# Designing a minibinder for a Zeta toxin family protein

The target is a bacterial Zeta toxin family protein.

Target sequence: MSDTSKTPPTVYVMAGCNGAGKTTFAKRYLPEFVTCRTFLNADLIAARLDPDNPEAQSVRAGRLFLQQIREQATERNDFAFETTLSGRTHYGMLSDLKSRGYRVCLHFLWLPNPEFAASRVANRVDQGGHDVPVADIHRRYFAGIRNLFGLYHSLLDAWWLYDSSETPPLLLARNDAGHLRVFEPQRFFSIRNQAELPHGR

Starting minibinder: MVKYDLEELRKLPEKEFEERYDEIMDELVAEYLKKVREEAGNPPSYNPDDGDYDSYNEFNKVFDEIENEYKEHKKKNR

A model of the two together, with the target as the first chain:
Amino acid sequence: MSDTSKTPPTVYVMAGCNGAGKTTFAKRYLPEFVTCRTFLNADLIAARLDPDNPEAQSVRAGRLFLQQIREQATERNDFAFETTLSGRTHYGMLSDLKSRGYRVCLHFLWLPNPEFAASRVANRVDQGGHDVPVADIHRRYFAGIRNLFGLYHSLLDAWWLYDSSETPPLLLARNDAGHLRVFEPQRFFSIRNQAELPHGR
Amino acid sequence: MVKYDLEELRKLPEKEFEERYDEIMDELVAEYLKKVREEAGNPPSYNPDDGDYDSYNEFNKVFDEIENEYKEHKKKNR
Repeated sequence: MSDTSKTPPTVYVMAGCNGAGKTTFAKRYLPEFVTCRTFLNADLIAARLDPDNPEAQSVRAGRLFLQQIREQATERNDFAFETTLSGRTHYGMLSDLKSRGYRVCLHFLWLPNPEFAASRVANRVDQGGHDVPVADIHRRYFAGIRNLFGLYHSLLDAWWLYDSSETPPLLLARNDAGHLRVFEPQRFFSIRNQAELPHGR
Repeated sequence: MVKYDLEELRKLPEKEFEERYDEIMDELVAEYLKKVREEAGNPPSYNPDDGDYDSYNEFNKVFDEIENEYKEHKKKNR
């Protein structure tokens, strides 16, 4: 019997606050995301269901998102999705995938402060993109950074952290199988220290 | 909590089965999303300081149970 190799299936998480440029970054700089057959985004599902009022479709979009993930897991396909990491829902989902033999890889696009993120979203809206309330941008910005290090970190088989205020985004650190490499020590440790504090400094 | 009876679901004709399945799944997802958002403080959701909850495993068991019934039903209708 020829065993041509059994590579575990991989879920690729494209993470970062609103305005970080997750979709563009993945398409432009991460060839493996371009070759993934399934790239899931619950907001895009909702917009496809009802372009004029996607909020009314949030429950159905959530159901379809979860159903598609389970289909990919059953077939053991590689797939990707976008998230701000601001909630705990993805922790449970990723933990379940990992228990099913999935490898979990995460790329996090960081911006220096929530005002930078809000500015990026405002420019996007001026060009016809979707708006996000500033209070939600601020909350998700801090929650995503805290959750990366305080919640999701233990699930990740590999991760990359980038400063997305630069063009191209600057790699700050990566971790692969527990082997951390830090390329920008001052920025990386400042971000990690901020993320480990309960609230403002 | 979503209420359902597997034996009653299995007995339904095709059209009623599809309608009940969709109803159960939508309620299940809505309850899950509501719980997660309320525990995170709607509209400030996804705050890691909002207590300790891990309802995904319970949700996942029920979700898988209903998905399995749907798959079995579709096999019967071949």

Every structure and binding effect here is computed, and none is measured.

## The binder's loop and helix 3

Q: Compared with the reference, our best design so far, does Y46→M improve predicted binding?

A: No, predicted binding declines. The binder's loop residue Y46 has no steady target contact, and with methionine the complex cannot be modelled reliably. The contacts do not explain the loss. The starting design remains the reference.

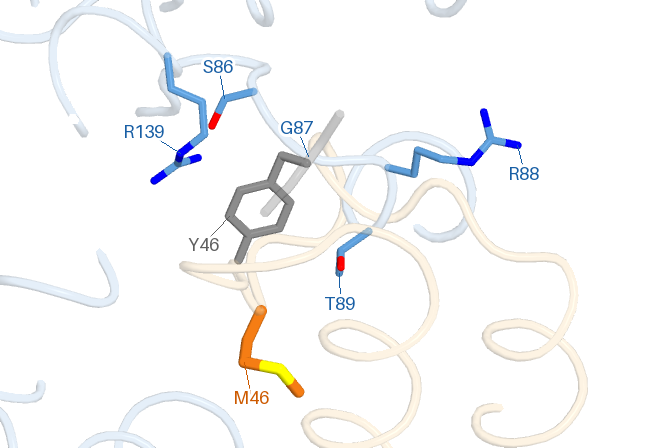
Y46→M, overlaid on the earlier pose near the target's S86 to T89 and R139, with the old side chain gray, the new one orange and target residues blue. Here and below, any dashes link polar atoms that lie close in one sampled model; a bond that most other predictions lack is treated as absent in the text.

Q: What is the predicted verdict on N60→K: tighter, looser or the same?

A: About the same. N60, in the binder's helix 3, makes no consistent contact, while lysine reaches the target's D96. Their charges are complementary, but the model shows only packing. The substitution is set aside.

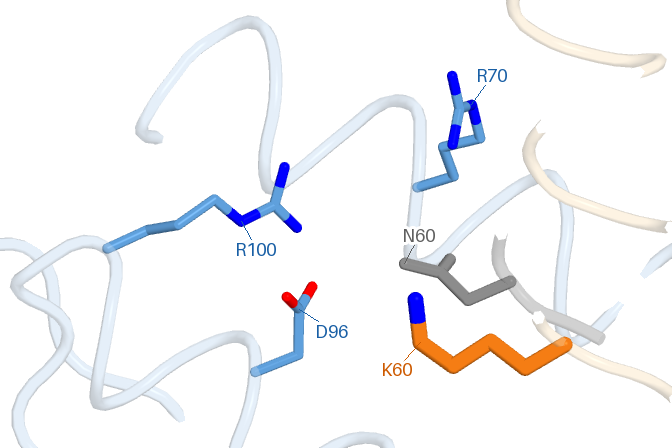
N60→K with the target's R70, D96 and R100.

Q: Is Y56→L likely to hurt the interaction?

A: Yes, it is predicted to hurt. The helix 3 tyrosine rests on the target's G92 and M93, and leucine yields no dependable pose. A broad ring may cover the surface beside a glycine better than a shorter, branched chain. Y56 stays.

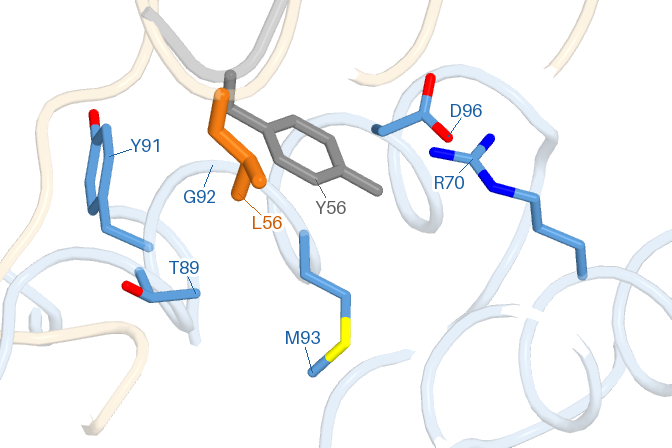
Y56→L, overlaid on the earlier pose near the target's T89, G92 and M93.

Q: Relative to the reference, is the P48→L variant modelled as a tighter or a looser binder?

A: Much tighter. The loop proline has no steady partner. Leucine packs against the target's G62, F65 and L66, and its backbone hydrogen-bonds to T89. The binder's P44 also gains contact with the target's P133. Leucine probably fills a hydrophobic patch that proline leaves vacant, and removing proline's ring may let the backbone settle. This variant becomes the reference.

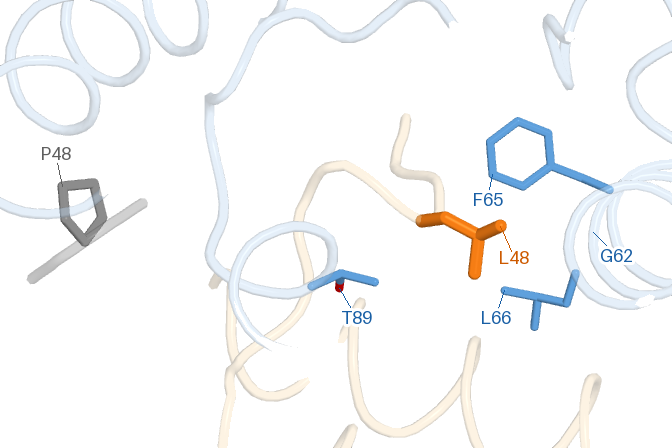
P48→L, with the old binder overlaid on the new pose, beside the target's G62, F65, L66 and T89.

## Helix 2, the loop and their neighbors

Q: Does predicted binding improve with A30→E and D50→T together?

A: No, it declines sharply, and the model cannot place the binder with confidence. In the reference, A30 of helix 2 touches the target's V59, while the loop's D50 hydrogen-bonds to the target's S86 and forms salt bridges with R139 and R140. Putting a charge beside valine could be costly, as could removing one from beside the arginines. We cannot separate the effects, and keep neither substitution.

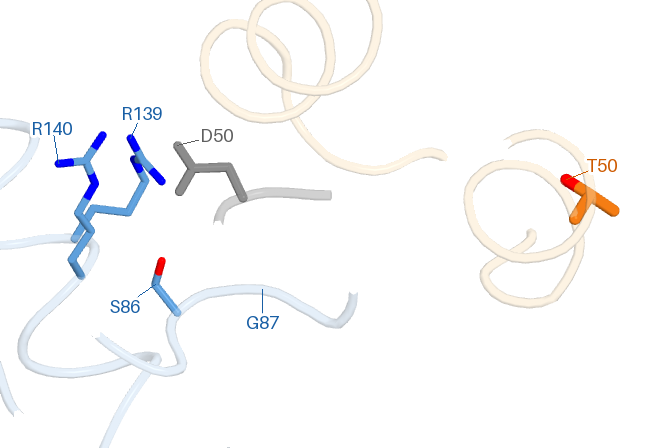
D50→T, overlaid on the earlier pose near the target's S86, R139 and R140.

Q: Tighter, looser or the same: what is the prediction for S45→N?

A: Looser. This loop serine packs on the target's P133, hydrogen-bonds to D136, and bonds through its backbone to D136 and R139. Asparagine keeps the P133 contact but trades those bonds for a backbone bond to R140. In this setting the exchange seems unfavorable, and the reference stands.

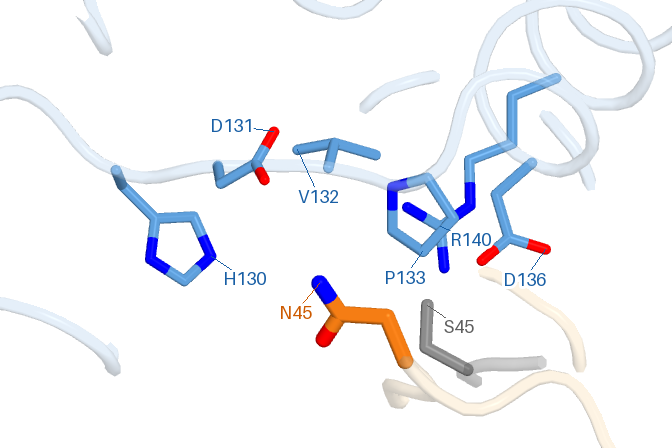
S45→N with the target's P133, D136 and R140.

Q: Should we expect A30→S with L33→A to hurt the interaction?

A: Yes, the predicted damage is large. Both helix 2 residues lie against the target's V59, and the variant has no reliable pose. Making one polar and shortening the other plausibly strips the valine of its hydrophobic cover, though either could dominate. Both are dropped.

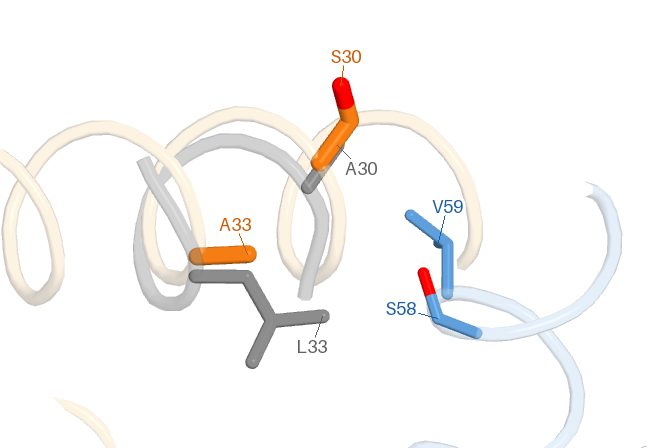
A30→S and L33→A, overlaid on the earlier pose near the target's S58 and V59.

Q: Is the variant with D52→L and F63→L predicted to bind more tightly or more loosely than the reference?

A: Far more loosely. The loop's D52 forms a salt bridge with the target's R88, and F63 of helix 3 spans the target's L66, Q67 and R70. With the leucines, no trustworthy pose emerges. The lost charge, the lost ring or both may be responsible. The reference is unchanged.

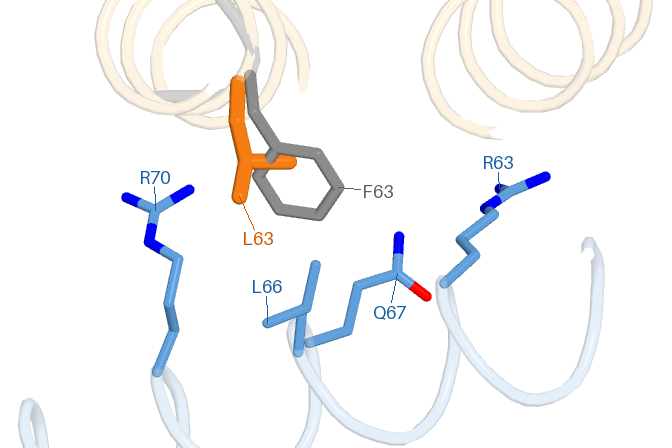
F63→L, overlaid on the earlier pose near the target's R63, L66, Q67 and R70.

## Along the target helix that carries R63 and R70

Q: Do V29→M and F63→M improve on the reference's predicted binding?

A: No, it declines. In helix 2, M29 keeps valine's contacts with the target's V59 and R63 and adds G62. But M63 only grazes the target's R70, giving up the ring's broad packing. The binder's E67 also loses the target's Q67, and its P44 loses D136. This suggests that position 63 prefers a ring, although neither trial changes it alone. We keep V29 and F63.

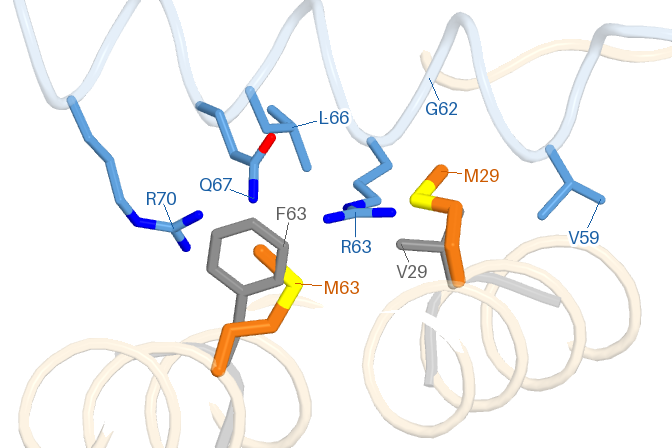
V29→M and F63→M with the target's V59, G62, R63, L66, Q67 and R70.

Q: What is the computed verdict on D64→Y?

A: Looser. The helix 3 aspartate forms a salt bridge with the target's R70, whereas tyrosine merely packs against it. Farther away, the binder's P44 loses the target's P133 and D136, and S45 loses its backbone bond to D136. Charge pairing appears more valuable here than bulk, so D64 stays.

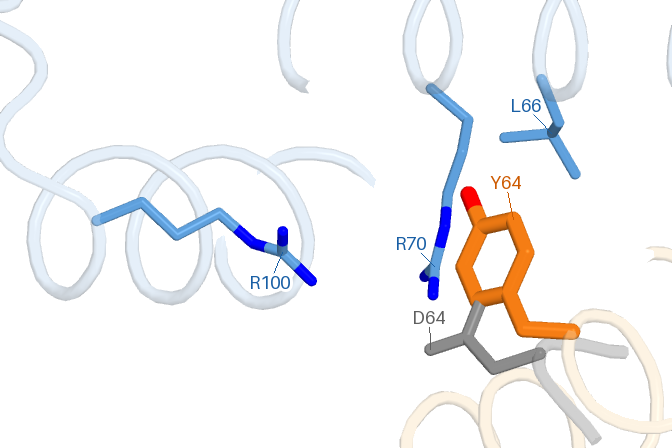
D64→Y with the target's L66, R70 and R100.

Q: Is E67→F likely to harm the interaction?

A: No, it is predicted to help. The glutamate in helix 3 hydrogen-bonds to and packs on the target's Q67. Phenylalanine gives up the bond but lies across Q67, R70 and E71. In helix 2, the binder's Y21, D22 and D26 gain packing on the target's Q67, R63 and R60, respectively. Long polar side chains have hydrocarbon stems, which probably give the ring a surface to rest on. This is the new reference.

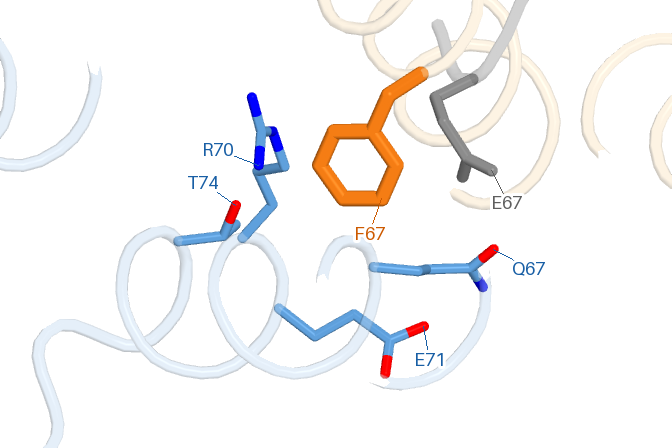
E67→F with the target's Q67, R70, E71 and T74.

## The loop and its flanking helices

Q: With S45→N and N60→T together, is the modelled binding tighter or looser?

A: Tighter. In this reference, S45 touches the target's P133 and hydrogen-bonds to D136. Asparagine packs on both, bonds through its backbone to D136, R139 and R140, and adds a side-chain bond to R140. Meanwhile N60, which now hydrogen-bonds to the target's R70, gives way to a threonine that scarcely reaches it.

The richer loop network could explain the gain, yet S45→N alone was predicted to weaken an earlier design. Its effect may depend on T60 or F67, so neither substitution gets sole credit. Both enter the reference.

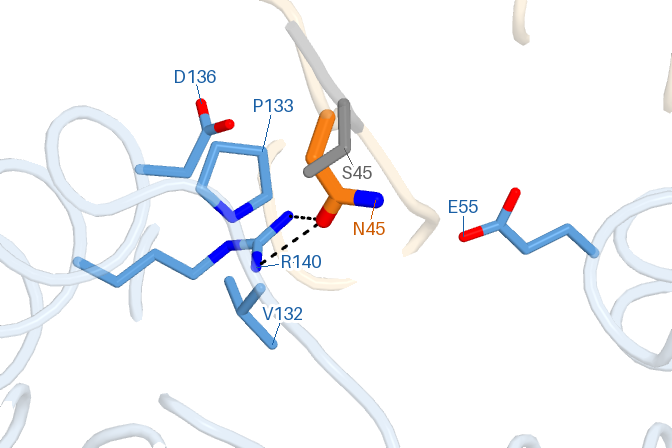
S45→N with the target's P133, D136 and R140.

Q: Does the pair D26→E and L48→F improve predicted binding?

A: No, it falls steeply. In helix 2, E26 preserves the salt bridges to the target's R60 and R63, with its packing shifted from R60 to R63. In the loop, F48 still touches the target's G62 and L66, but packs on T89 in place of the backbone hydrogen bond. The binder's P44 loses the target's P133, and N45 loses its packing and backbone bond to D136. The larger ring may displace the loop, though a role for E26 cannot be excluded. Neither is kept.

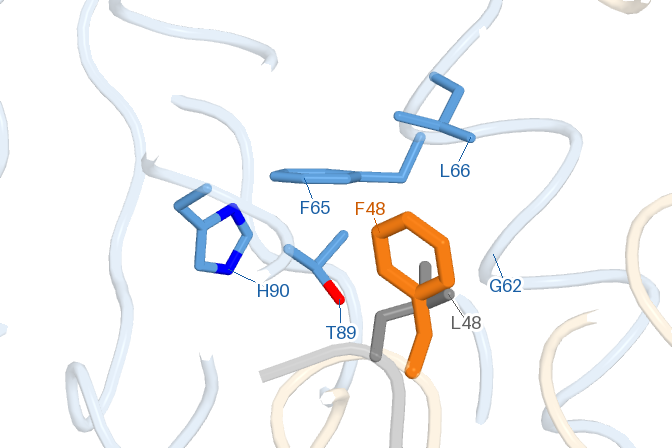
L48→F with the target's G62, F65, L66, T89 and H90.

Q: And the prediction for V29→Q: tighter, looser or the same?

A: Much looser. The helix 2 valine sits against the target's V59 and R63, and glutamine leaves the model without a credible pose. A polar amide is probably ill suited to packing on a valine and an arginine's stem. V29 remains.

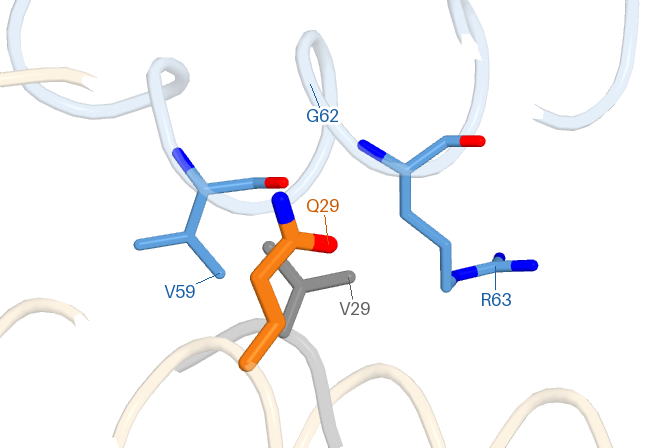
V29→Q, overlaid on the earlier pose near the target's V59, G62 and R63.

Q: Are D26→H and Y46→D together expected to hurt the interaction?

A: Yes, the predicted loss is large, and the binder adopts a different pose. D26 pairs with the target's R60 and R63, while histidine just brushes V59. The loop's Y46 lightly touches the target's R139 and R140, and aspartate finds no steady partner. Losing the salt bridges is a plausible cause, but replacing Y46 alone was also unfavorable earlier. Both substitutions are discarded.

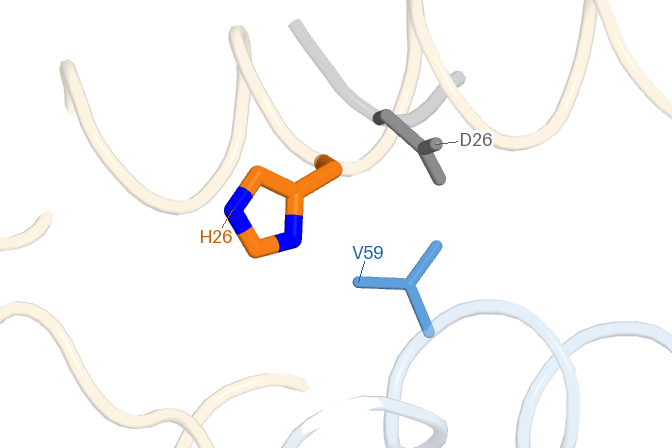
D26→H, with the old binder overlaid on the new pose, near the target's V59.

Q: Relative to the reference, does L48→K give tighter or looser predicted binding?

A: Far looser. The loop leucine packs on the target's G62 and L66 and bonds through its backbone to T89. With lysine, no convincing pose is found, probably because a charge is costly to bury on this hydrophobic patch. L48 stays.

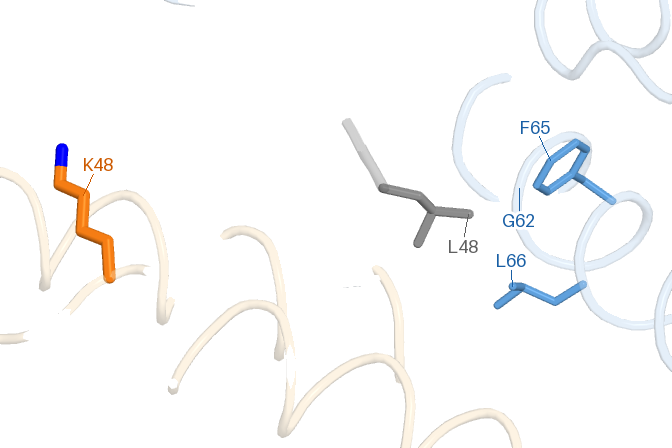
L48→K, overlaid on the earlier pose near the target's G62, F65 and L66.

## The whole interface

The best design carries S45→N, P48→L, N60→T and E67→F. It is predicted to bind far better than the start, with a confidently modelled interface.

Final sequence: MVKYDLEELRKLPEKEFEERYDEIMDELVAEYLKKVREEAGNPPNYNLDDGDYDSYNEFTKVFDEIFNEYKEHKKKNR

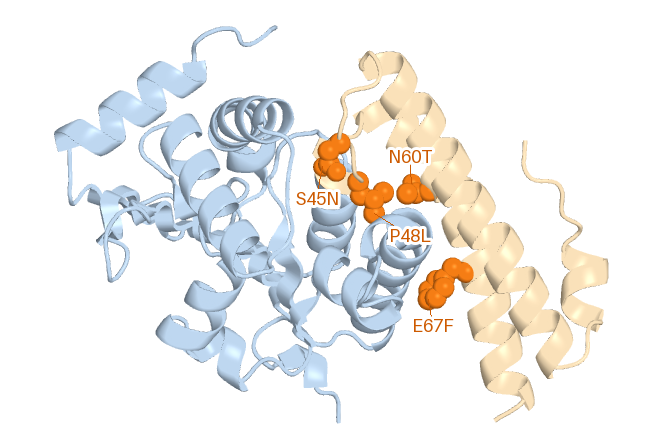
The final complex, with the target pale blue, the binder pale orange and side chains that differ from the start as orange spheres.

What does this target want from a binder? In the loop, the predictions favor a medium-sized hydrophobic residue at position 48, with leucine against the target's G62 and L66. Nearby, the binder's D50 pairs with the target's R139 and R140, and its untested D49 and G51 hydrogen-bond along the stretch from T83 to H90. Tyrosine is preferred at 46, for unclear reasons, and N45 is favored only in the design that also has T60 and F67.

In helix 2, the predictions favor small nonpolar residues at 29 and 30 against the target's V59, and an acid at 26 facing R60 and R63. In helix 3, they favor aromatic rings at 56, 63 and 67, with aspartate at 64 for the target's R70. The evidence for positions 26, 30, 50 and 63 comes from paired substitutions and is less certain.

The predictions argue against proline, lysine and possibly a bulky ring at 48, against polar groups facing the target's V59, and against removing the acids that pair with its arginines.